# Editing a nanobody against a TolC family protein

The target is a TolC family protein from a Verrucomicrobiota bacterium, possibly a single domain of it.

Target sequence: MTEQKMRDEISRQVVEAFTRFQSLNEQIDAAARALDAAEEGLRLAQTRKDFAVGIVLETIQAEQDLTRTRLDYFKVIVEFNKAQYALSKATGKL

Starting nanobody, numbered sequentially along the chain: QVQLQESGGGSVQAGGSLKLSCAASGRTSSLLSMGWFRQAPGQDREFVATIEWDGSTDYADSVKGRFTISRDNAKNTGYLQMNSLKPEDTAVYYCAASRAWPVGLPEFWPYWGQGTQVTVSS

The two are predicted to dock like this:
């Protein structure tokens, strides 16, 4: 079954689910980049504190940013799961 | 972003064993799921096995008890140990990866390797 033939058989509801799924893959990549940056931020703050050139507040702020970024990442994963369920129902697979 | 490279394919006699490897490179953080799929000539790509970051696994019924998926998170590498190989296992084997928890349908996986040929002769 080619991609073109599948599209010819897809309803509007299936197209909407597929489009959302594709968009969520891009959002997952962006959230993963944000998570990498927050983890690097924490490592830098801890290193600066260990060498007595940073303060505890910098580390606390970096830990809070990392926690928020992890929650944001999990939110996108939840939306991904909803999208794959919707696509699976629309295409009759699974 | 993420590149996957399979290795370890080849030709074996029925009853033999092969171990496939899948090395991930690029932005490999948060690769929560790795999986193996296969495609025989004239057929659709089918699910073989998945392994999650925490080691949880799932297998297609046709390979349960014969194949074992594993991963080394420090090396960003997945493995598929294939034992008791049968001629019907002949296919191109594809590694796949995701930053989420996709189910065993190819369309839910964003990252793919180029595939490695496995041939099992009678």
């Amino acid at each position: 079954m080619t991609e073109q033939k599948m599209r010819d058989e897809i309803s509007r509801q299936v197209v909407e689910a597929f489009t959302r799924f594709q968009s969520l893959n891009e959002q997952i990549d962006a959230a993963a980049r944000a998570l990498d940056a927050a983890e690097e931020g924490l490592r830098l703050a801890q290193t600066r504190k260990d060498f007595a050139v940073g303060i505890v507040l910098e580390t606390i702020q970096a830990e809070q940013d990392l926690t928020r970024t992890r929650l944001d990442y999990f939110k996108v994963i939840v939306e991904f799961n909803k999208a794959q369920y919707a696509l699976s129902k629309a295409t009759g697979k699974l | 972003q993420v590149q996957l490279q399979e290795s370890g394919g080849g030709s074996v006699q029925a009853g033999g064993s092969l171990k496939l490897s899948c090395a991930a490179s690029g932005r490999t953080s948060s690769l929560l799921s790795m999986g193996w799929f296969r495609q025989a000539p004239g057929q659709d790509r089918e699910f073989v096995a998945t392994i999650e970051w925490d080691g949880s696994t799932d297998y297609a019924d046709s390979v349960k008890g014969r194949f074992t998926i594993s991963r080394d998170n420090a090396k960003n590498t997945g493995y598929l140990q294939m034992n008791s190989l049968k001629p019907e296992d002949t296919a191109v084997y594809y590694c796949a990866a995701s930053r989420a928890w996709p189910v065993g349908l190819p369309e839910f996986w964003p990252y793919w390797g180029q595939g490695t040929q496995v041939t099992v002769s009678s």

Every structure and outcome here is a computed view of the interface, with no lab measurement behind it.

## 1. Ser30 to Arg

The binder's Ser30, in CDR1, only grazes the target's Leu35 and Tyr73. Which direction does predicted binding move with arginine here?

Upward. Arg30 forms salt bridges with the target's Asp36 and Glu39 and lies against Ala32, Leu35 and Tyr73. Its length and positive charge probably let it reach an acidic patch that serine cannot. This candidate becomes the baseline.

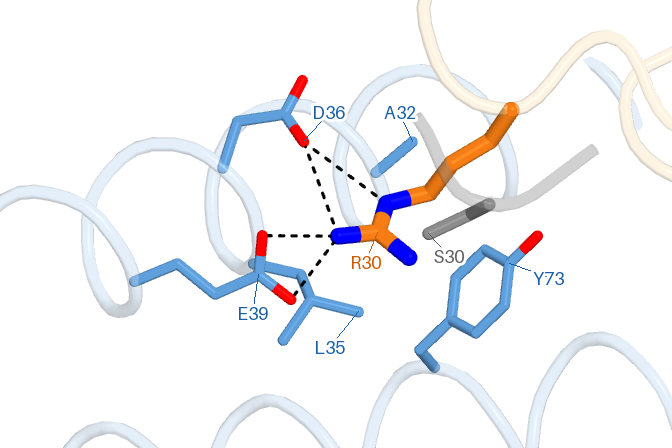
Ser30 to Arg, with the old side chain gray, the new one orange, and the target's Ala32, Leu35, Asp36, Glu39 and Tyr73 blue. These views use one predicted model apiece and draw its polar contacts as dashes; only those that persist from model to model count as bonds in the text.

## 2. Arg30 to Gly, Pro102 to Ala, Glu107 to Leu

The binder's Arg30 holds those two salt bridges. In CDR3, Pro102 rests on the target's Phe80, and Glu107 skims Val14, Phe18 and Phe21. Do these edits cost us any predicted binding?

Yes, binding is lost. Leu107 meets the target's Phe18 and Phe21, but Gly30 has no salt bridges and Ala102 leaves Phe80. The binder's Arg99 and Trp101 also lose contacts. The missing salt bridges are a plausible cause, though no edit is isolated. The baseline stays.

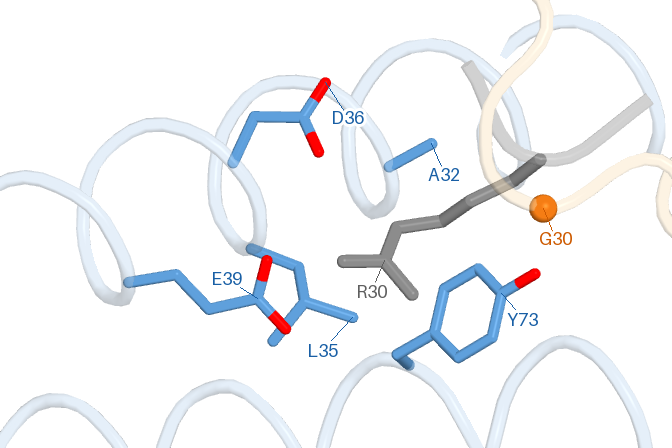
Arg30 to Gly, near the target's Ala32, Leu35, Asp36, Glu39 and Tyr73.

## 3. Pro110 to Ile

The binder's Pro110, in CDR3, sits against the target's Asn25. Does isoleucine strengthen binding in the model?

No, binding gets weaker, and the edit is dropped. Ile110 still touches Asn25, and two contacts appear elsewhere, so the contacts do not explain the loss. Proline's rigidity may help shape the loop.

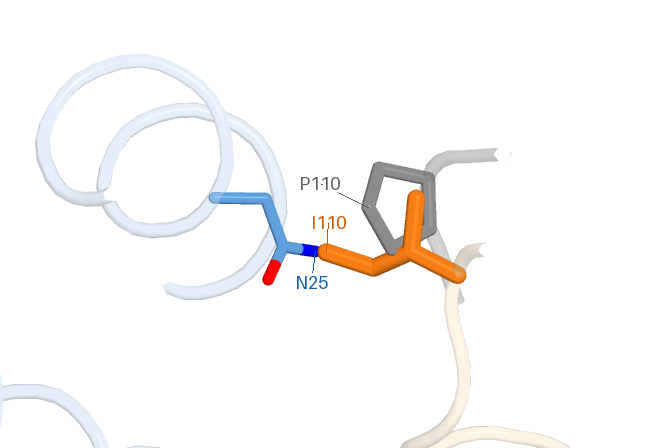
Pro110 to Ile, beside the target's Asn25.

## 4. Ser29 to Glu

The binder's Ser29, in CDR1, hydrogen-bonds to the target's Asp36. Which way does glutamate move computed binding?

Downward. The hydrogen bond disappears, and Glu29 puts its negative charge next to that of Asp36, where the two likely repel. Serine stays.

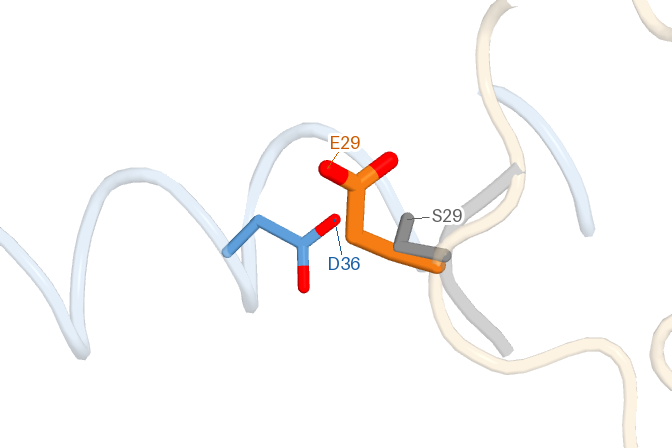
Ser29 to Glu, beside the target's Asp36.

## 5. Ser98 to Phe

The binder's Ser98, in CDR3, makes only faint contact with the target's Asn25. Is phenylalanine expected to cost any binding?

No, binding holds about level. Phe98 settles against the target's Asn25, Ile28 and Phe80, while the binder's Arg99 loses its contact with Ile28. The ring may partly replace packing that a neighbor already supplies. The baseline is unchanged.

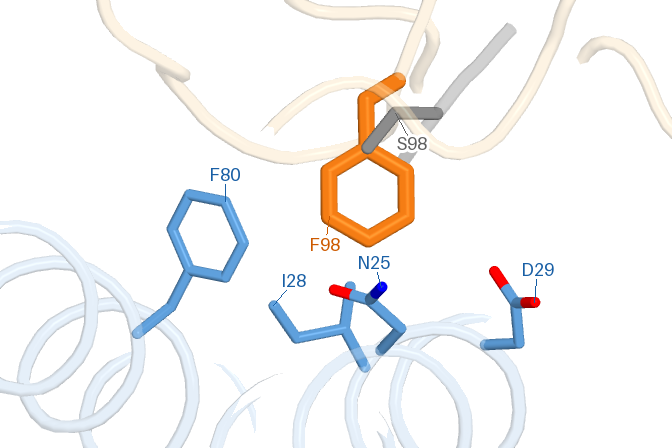
Ser98 to Phe, with the target's Asn25, Ile28, Asp29 and Phe80.

## 6. Ser98 to Asn

The baseline still has Ser98 at the edge of the target's Asn25. Does asparagine strengthen predicted binding?

No, it weakens it, and serine stays. Asn98 merely brushes the target's Asn25 and Phe80. Perhaps its amide is partly shielded from water without gaining a partner, a cost that the smaller serine and nonpolar phenylalanine would largely avoid.

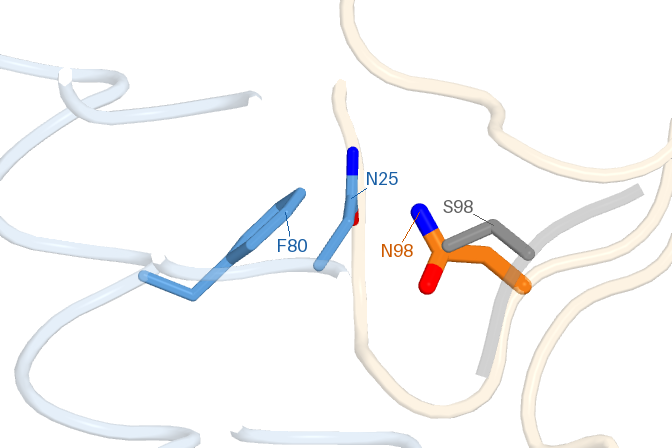
Ser98 to Asn, near the target's Asn25 and Phe80.

## 7. Arg99 to Ser

The binder's Arg99, in CDR3, forms a salt bridge with the target's Asp29, leans on Ile28 and makes a backbone hydrogen bond to Tyr73. Where does modelled binding go with serine?

It falls. Ser99 keeps only the backbone bond, suggesting that the long, positive side chain contributes. Arginine stays.

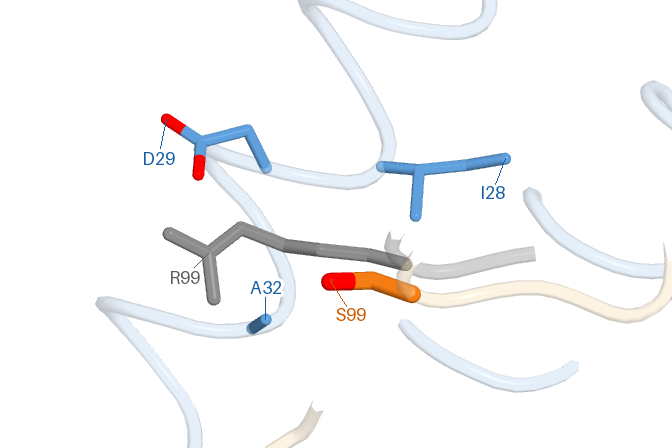
Arg99 to Ser, with the target's Ile28, Asp29 and Ala32.

## 8. Glu107 to Ile

The binder's Glu107 hovers near the target's Val14, Phe18 and Phe21. Does isoleucine cost anything in predicted binding?

No, it gains binding. Ile107 nestles against the target's Ala17 and Phe18. This nonpolar patch offers a carboxylate no partner, so a hydrocarbon side chain probably suits it better. The edit joins Arg30 in the baseline.

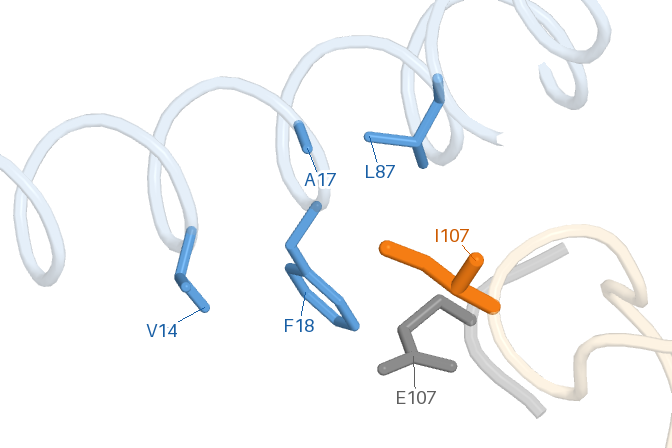
Glu107 to Ile, among the target's Val14, Ala17, Phe18 and Leu87.

## 9. Ser29 to Val, Ala100 to Leu, Pro102 to Tyr

The binder's Ser29 bonds to the target's Asp36, while Ala100 and Pro102 in CDR3 both rest on Phe80. Do these edits strengthen computed binding?

No, it gets far weaker, and all three are dropped. The model cannot place the binder reliably, so there are no new contacts to read. Valine's side chain cannot hydrogen-bond, and the two larger residues may crowd Phe80, but their effects cannot be separated.

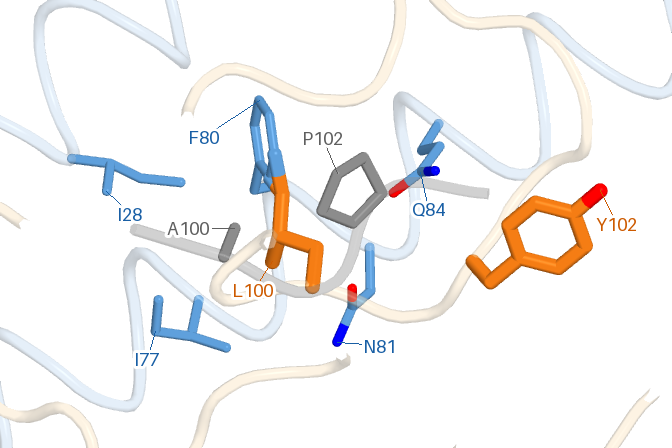
Ala100 to Leu and Pro102 to Tyr, with the target's Ile28, Ile77, Phe80, Asn81 and Gln84.

## 10. Val103 to Pro

The binder's Val103, in CDR3, touches the target's Gln84 and hydrogen-bonds to it through the backbone. Which direction does proline take predicted binding?

Sharply downward. Pro103 still touches Gln84, but the hydrogen bond is gone, as is the one from the backbone of the binder's Trp101. Proline has no backbone NH to donate and restricts the loop's shape, which likely explains both losses. The baseline stands.

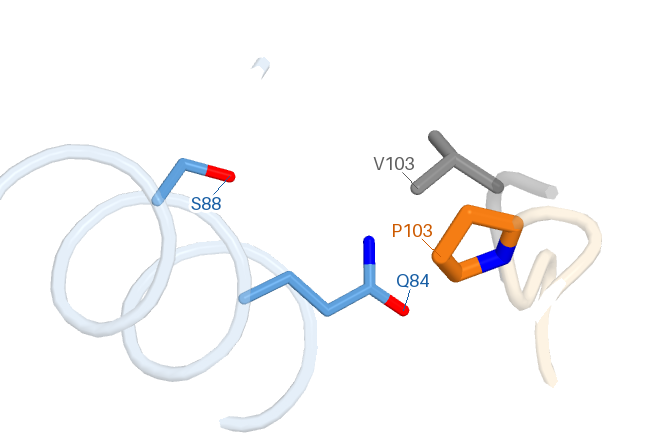
Val103 to Pro, near the target's Gln84 and Ser88.

## 11. Ser29 to Asn, Leu32 to Asn, Val103 to Arg

The binder's Ser29 bonds to the target's Asp36, its Leu32 in CDR1 grazes Tyr73, and its Val103 holds Gln84. Is this combination expected to cost any binding?

No, binding improves. Asn29 and Arg103 preserve their predecessors' contacts, and Asn32 adds a hydrogen bond to the target's Tyr73. That bond could account for the gain, but none of these edits is tested alone. All three enter the baseline.

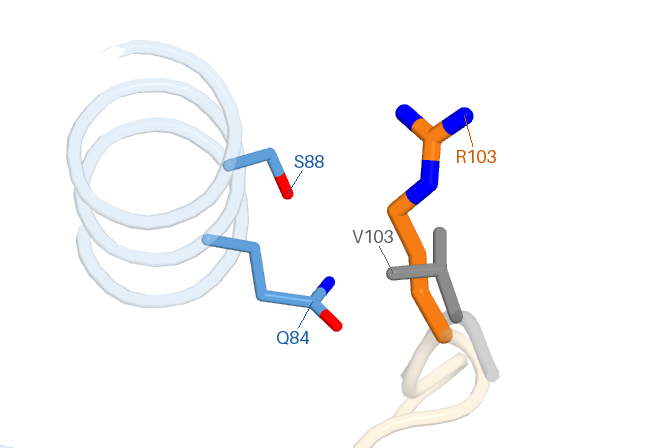
Val103 to Arg, near the target's Gln84 and Ser88.

## 12. Arg99 to Lys

The binder's Arg99 pairs with the target's Asp29, and its backbone bonds to Tyr73. Does lysine strengthen modelled binding?

No, it stays about the same. Lys99 keeps both interactions. Together with the serine result, this suggests that a positive charge reaching Asp29 matters more than which residue supplies it. The baseline keeps arginine.

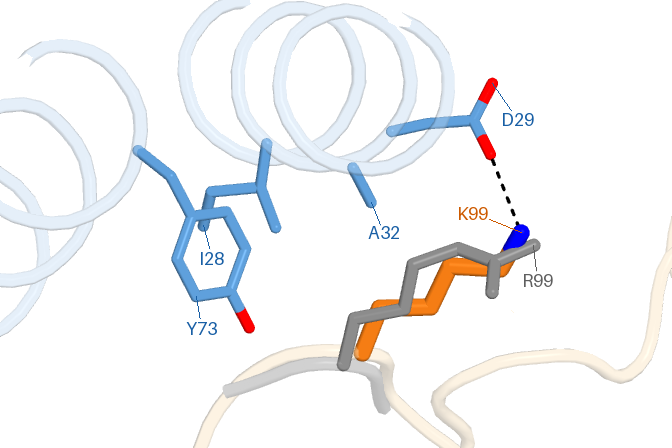
Arg99 to Lys, with the target's Ile28, Asp29, Ala32 and Tyr73.

## 13. Tyr111 to Ile

The binder's Tyr111, in CDR3, hydrogen-bonds to the target's Asp29. Which way does predicted binding move with isoleucine?

Nowhere much; it stays roughly flat. Ile111 makes no lasting contact with the target. The tyrosine's bond seems dispensable, perhaps because the binder's Arg99 already engages Asp29. The edit is not carried forward.

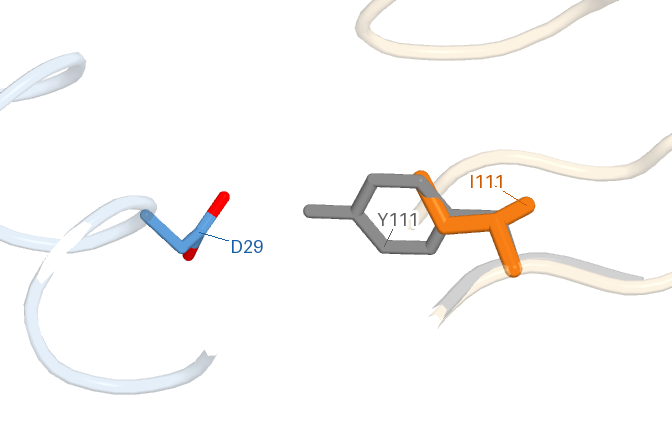
Tyr111 to Ile, near the target's Asp29.

## 14. Ile107 to Trp

The binder's Ile107 now lies against the target's Ala17, Phe18 and Phe21. Does tryptophan cost us any computed binding?

Yes, binding drops. Trp107 touches the target's Val14, Ala17 and Leu87 but neither phenylalanine, and the binder's Arg103 loses its packing against Gln84. The large ring probably fits poorly and shifts the loop. Isoleucine stays.

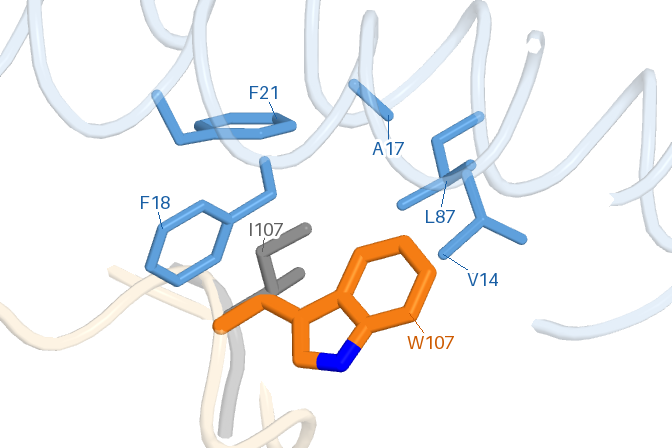
Ile107 to Trp, among the target's Val14, Ala17, Phe18, Phe21 and Leu87.

## 15. Phe108 to Leu

The binder's Phe108, in CDR3, contacts the target's Phe21, Gln84 and Leu87, and its backbone bonds to Asn25. Is leucine predicted to strengthen binding?

No, binding is about unchanged. Leu108 keeps all but the Leu87 contact, which the binder's Leu105 picks up, while Ile107 slips off Phe21. An aromatic ring appears optional here. The baseline retains phenylalanine.

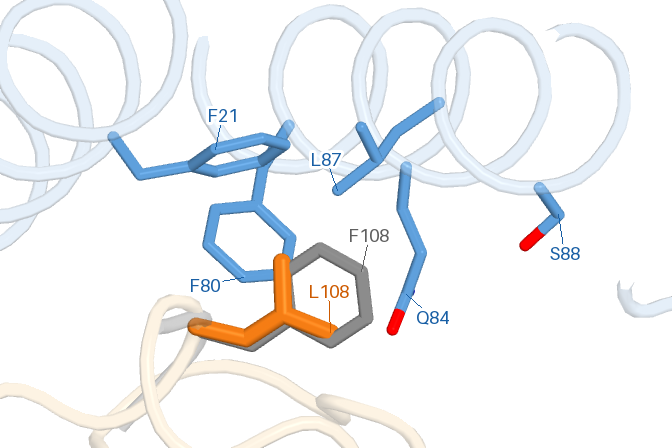
Phe108 to Leu, with the target's Phe21, Phe80, Gln84, Leu87 and Ser88.

## 16. Arg30 to Asn, Arg103 to Leu, Ile107 to Arg

The binder's Arg30 bridges the target's Asp36 and Glu39, Arg103 holds Gln84, and Ile107 covers Ala17, Phe18 and Phe21. Where do these edits send predicted binding?

Far downward, and none is kept. Leu103 maintains the Gln84 contacts, but Asn30 forms no salt bridges, and Arg107 brings a charge against the target's Phe18 and Leu87. The binder's Asn29 and Phe108 also lose their bonds to Asp36 and Asn25. The edits at 30 and 107 are the likelier causes, though neither is isolated.

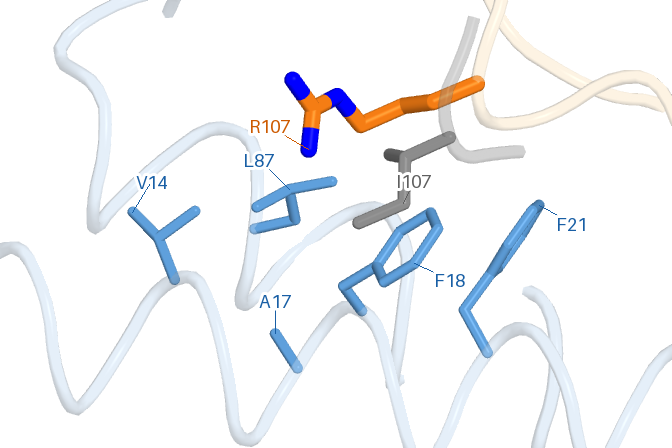
Ile107 to Arg, among the target's Val14, Ala17, Phe18, Phe21 and Leu87.

## 17. Ile107 to Leu

The baseline's Ile107 sits on the target's Ala17, Phe18 and Phe21. Does leucine cost anything in modelled binding?

No, binding roughly holds. Leu107 contacts the target's Phe21 and Leu87 instead, so the patch seems to accept either medium-sized aliphatic residue. The baseline keeps isoleucine.

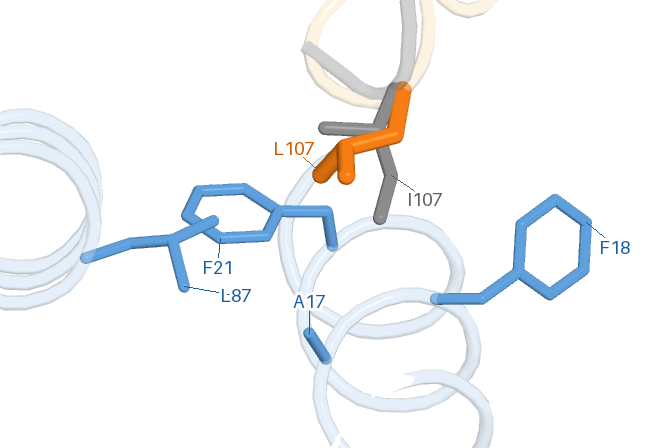
Ile107 to Leu, with the target's Ala17, Phe18, Phe21 and Leu87.

## What does this target want from a binder?

The best design is candidate 11, which carries Ser29 to Asn, Ser30 to Arg, Leu32 to Asn, Val103 to Arg and Glu107 to Ile. It is predicted to bind far better than the starting nanobody, with a confidently modelled interface.

Final sequence: QVQLQESGGGSVQAGGSLKLSCAASGRTNRLNSMGWFRQAPGQDREFVATIEWDGSTDYADSVKGRFTISRDNAKNTGYLQMNSLKPEDTAVYYCAASRAWPRGLPIFWPYWGQGTQVTVSS

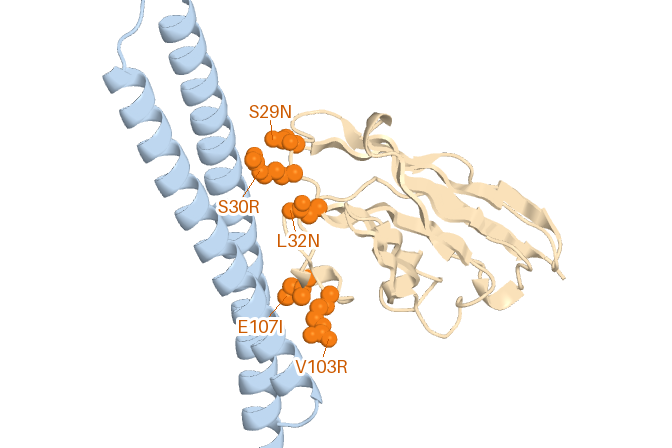
The final complex, with the target pale blue, the binder pale orange and the side chains that differ from the start as orange spheres.

Along the target's acidic helical stretch, the predictions favor long, positive side chains: arginine at binder position 30 for Asp36 and Glu39, and arginine or lysine at 99 for Asp29. They also favor a neutral hydrogen-bonding residue at 29 facing Asp36 and, less certainly, asparagine at 32 facing Tyr73.

On the nonpolar patch around the target's Phe18, Phe21 and Leu87, they favor isoleucine or leucine at binder position 107 and phenylalanine or leucine at 108. Between these regions, the binder's Ala100 and Pro102 rest on Phe80, and the backbone at 101 and 103 bonds to Gln84. Pro110 is worth keeping, while Tyr111 appears replaceable.

The predictions argue against glutamate at binder position 29, asparagine at 98, serine at 99, glutamate or tryptophan at 107, and especially proline at 103. Extra contacts alone do not guarantee a predicted gain; the clearest improvements match a side chain's charge and size to the surface it faces.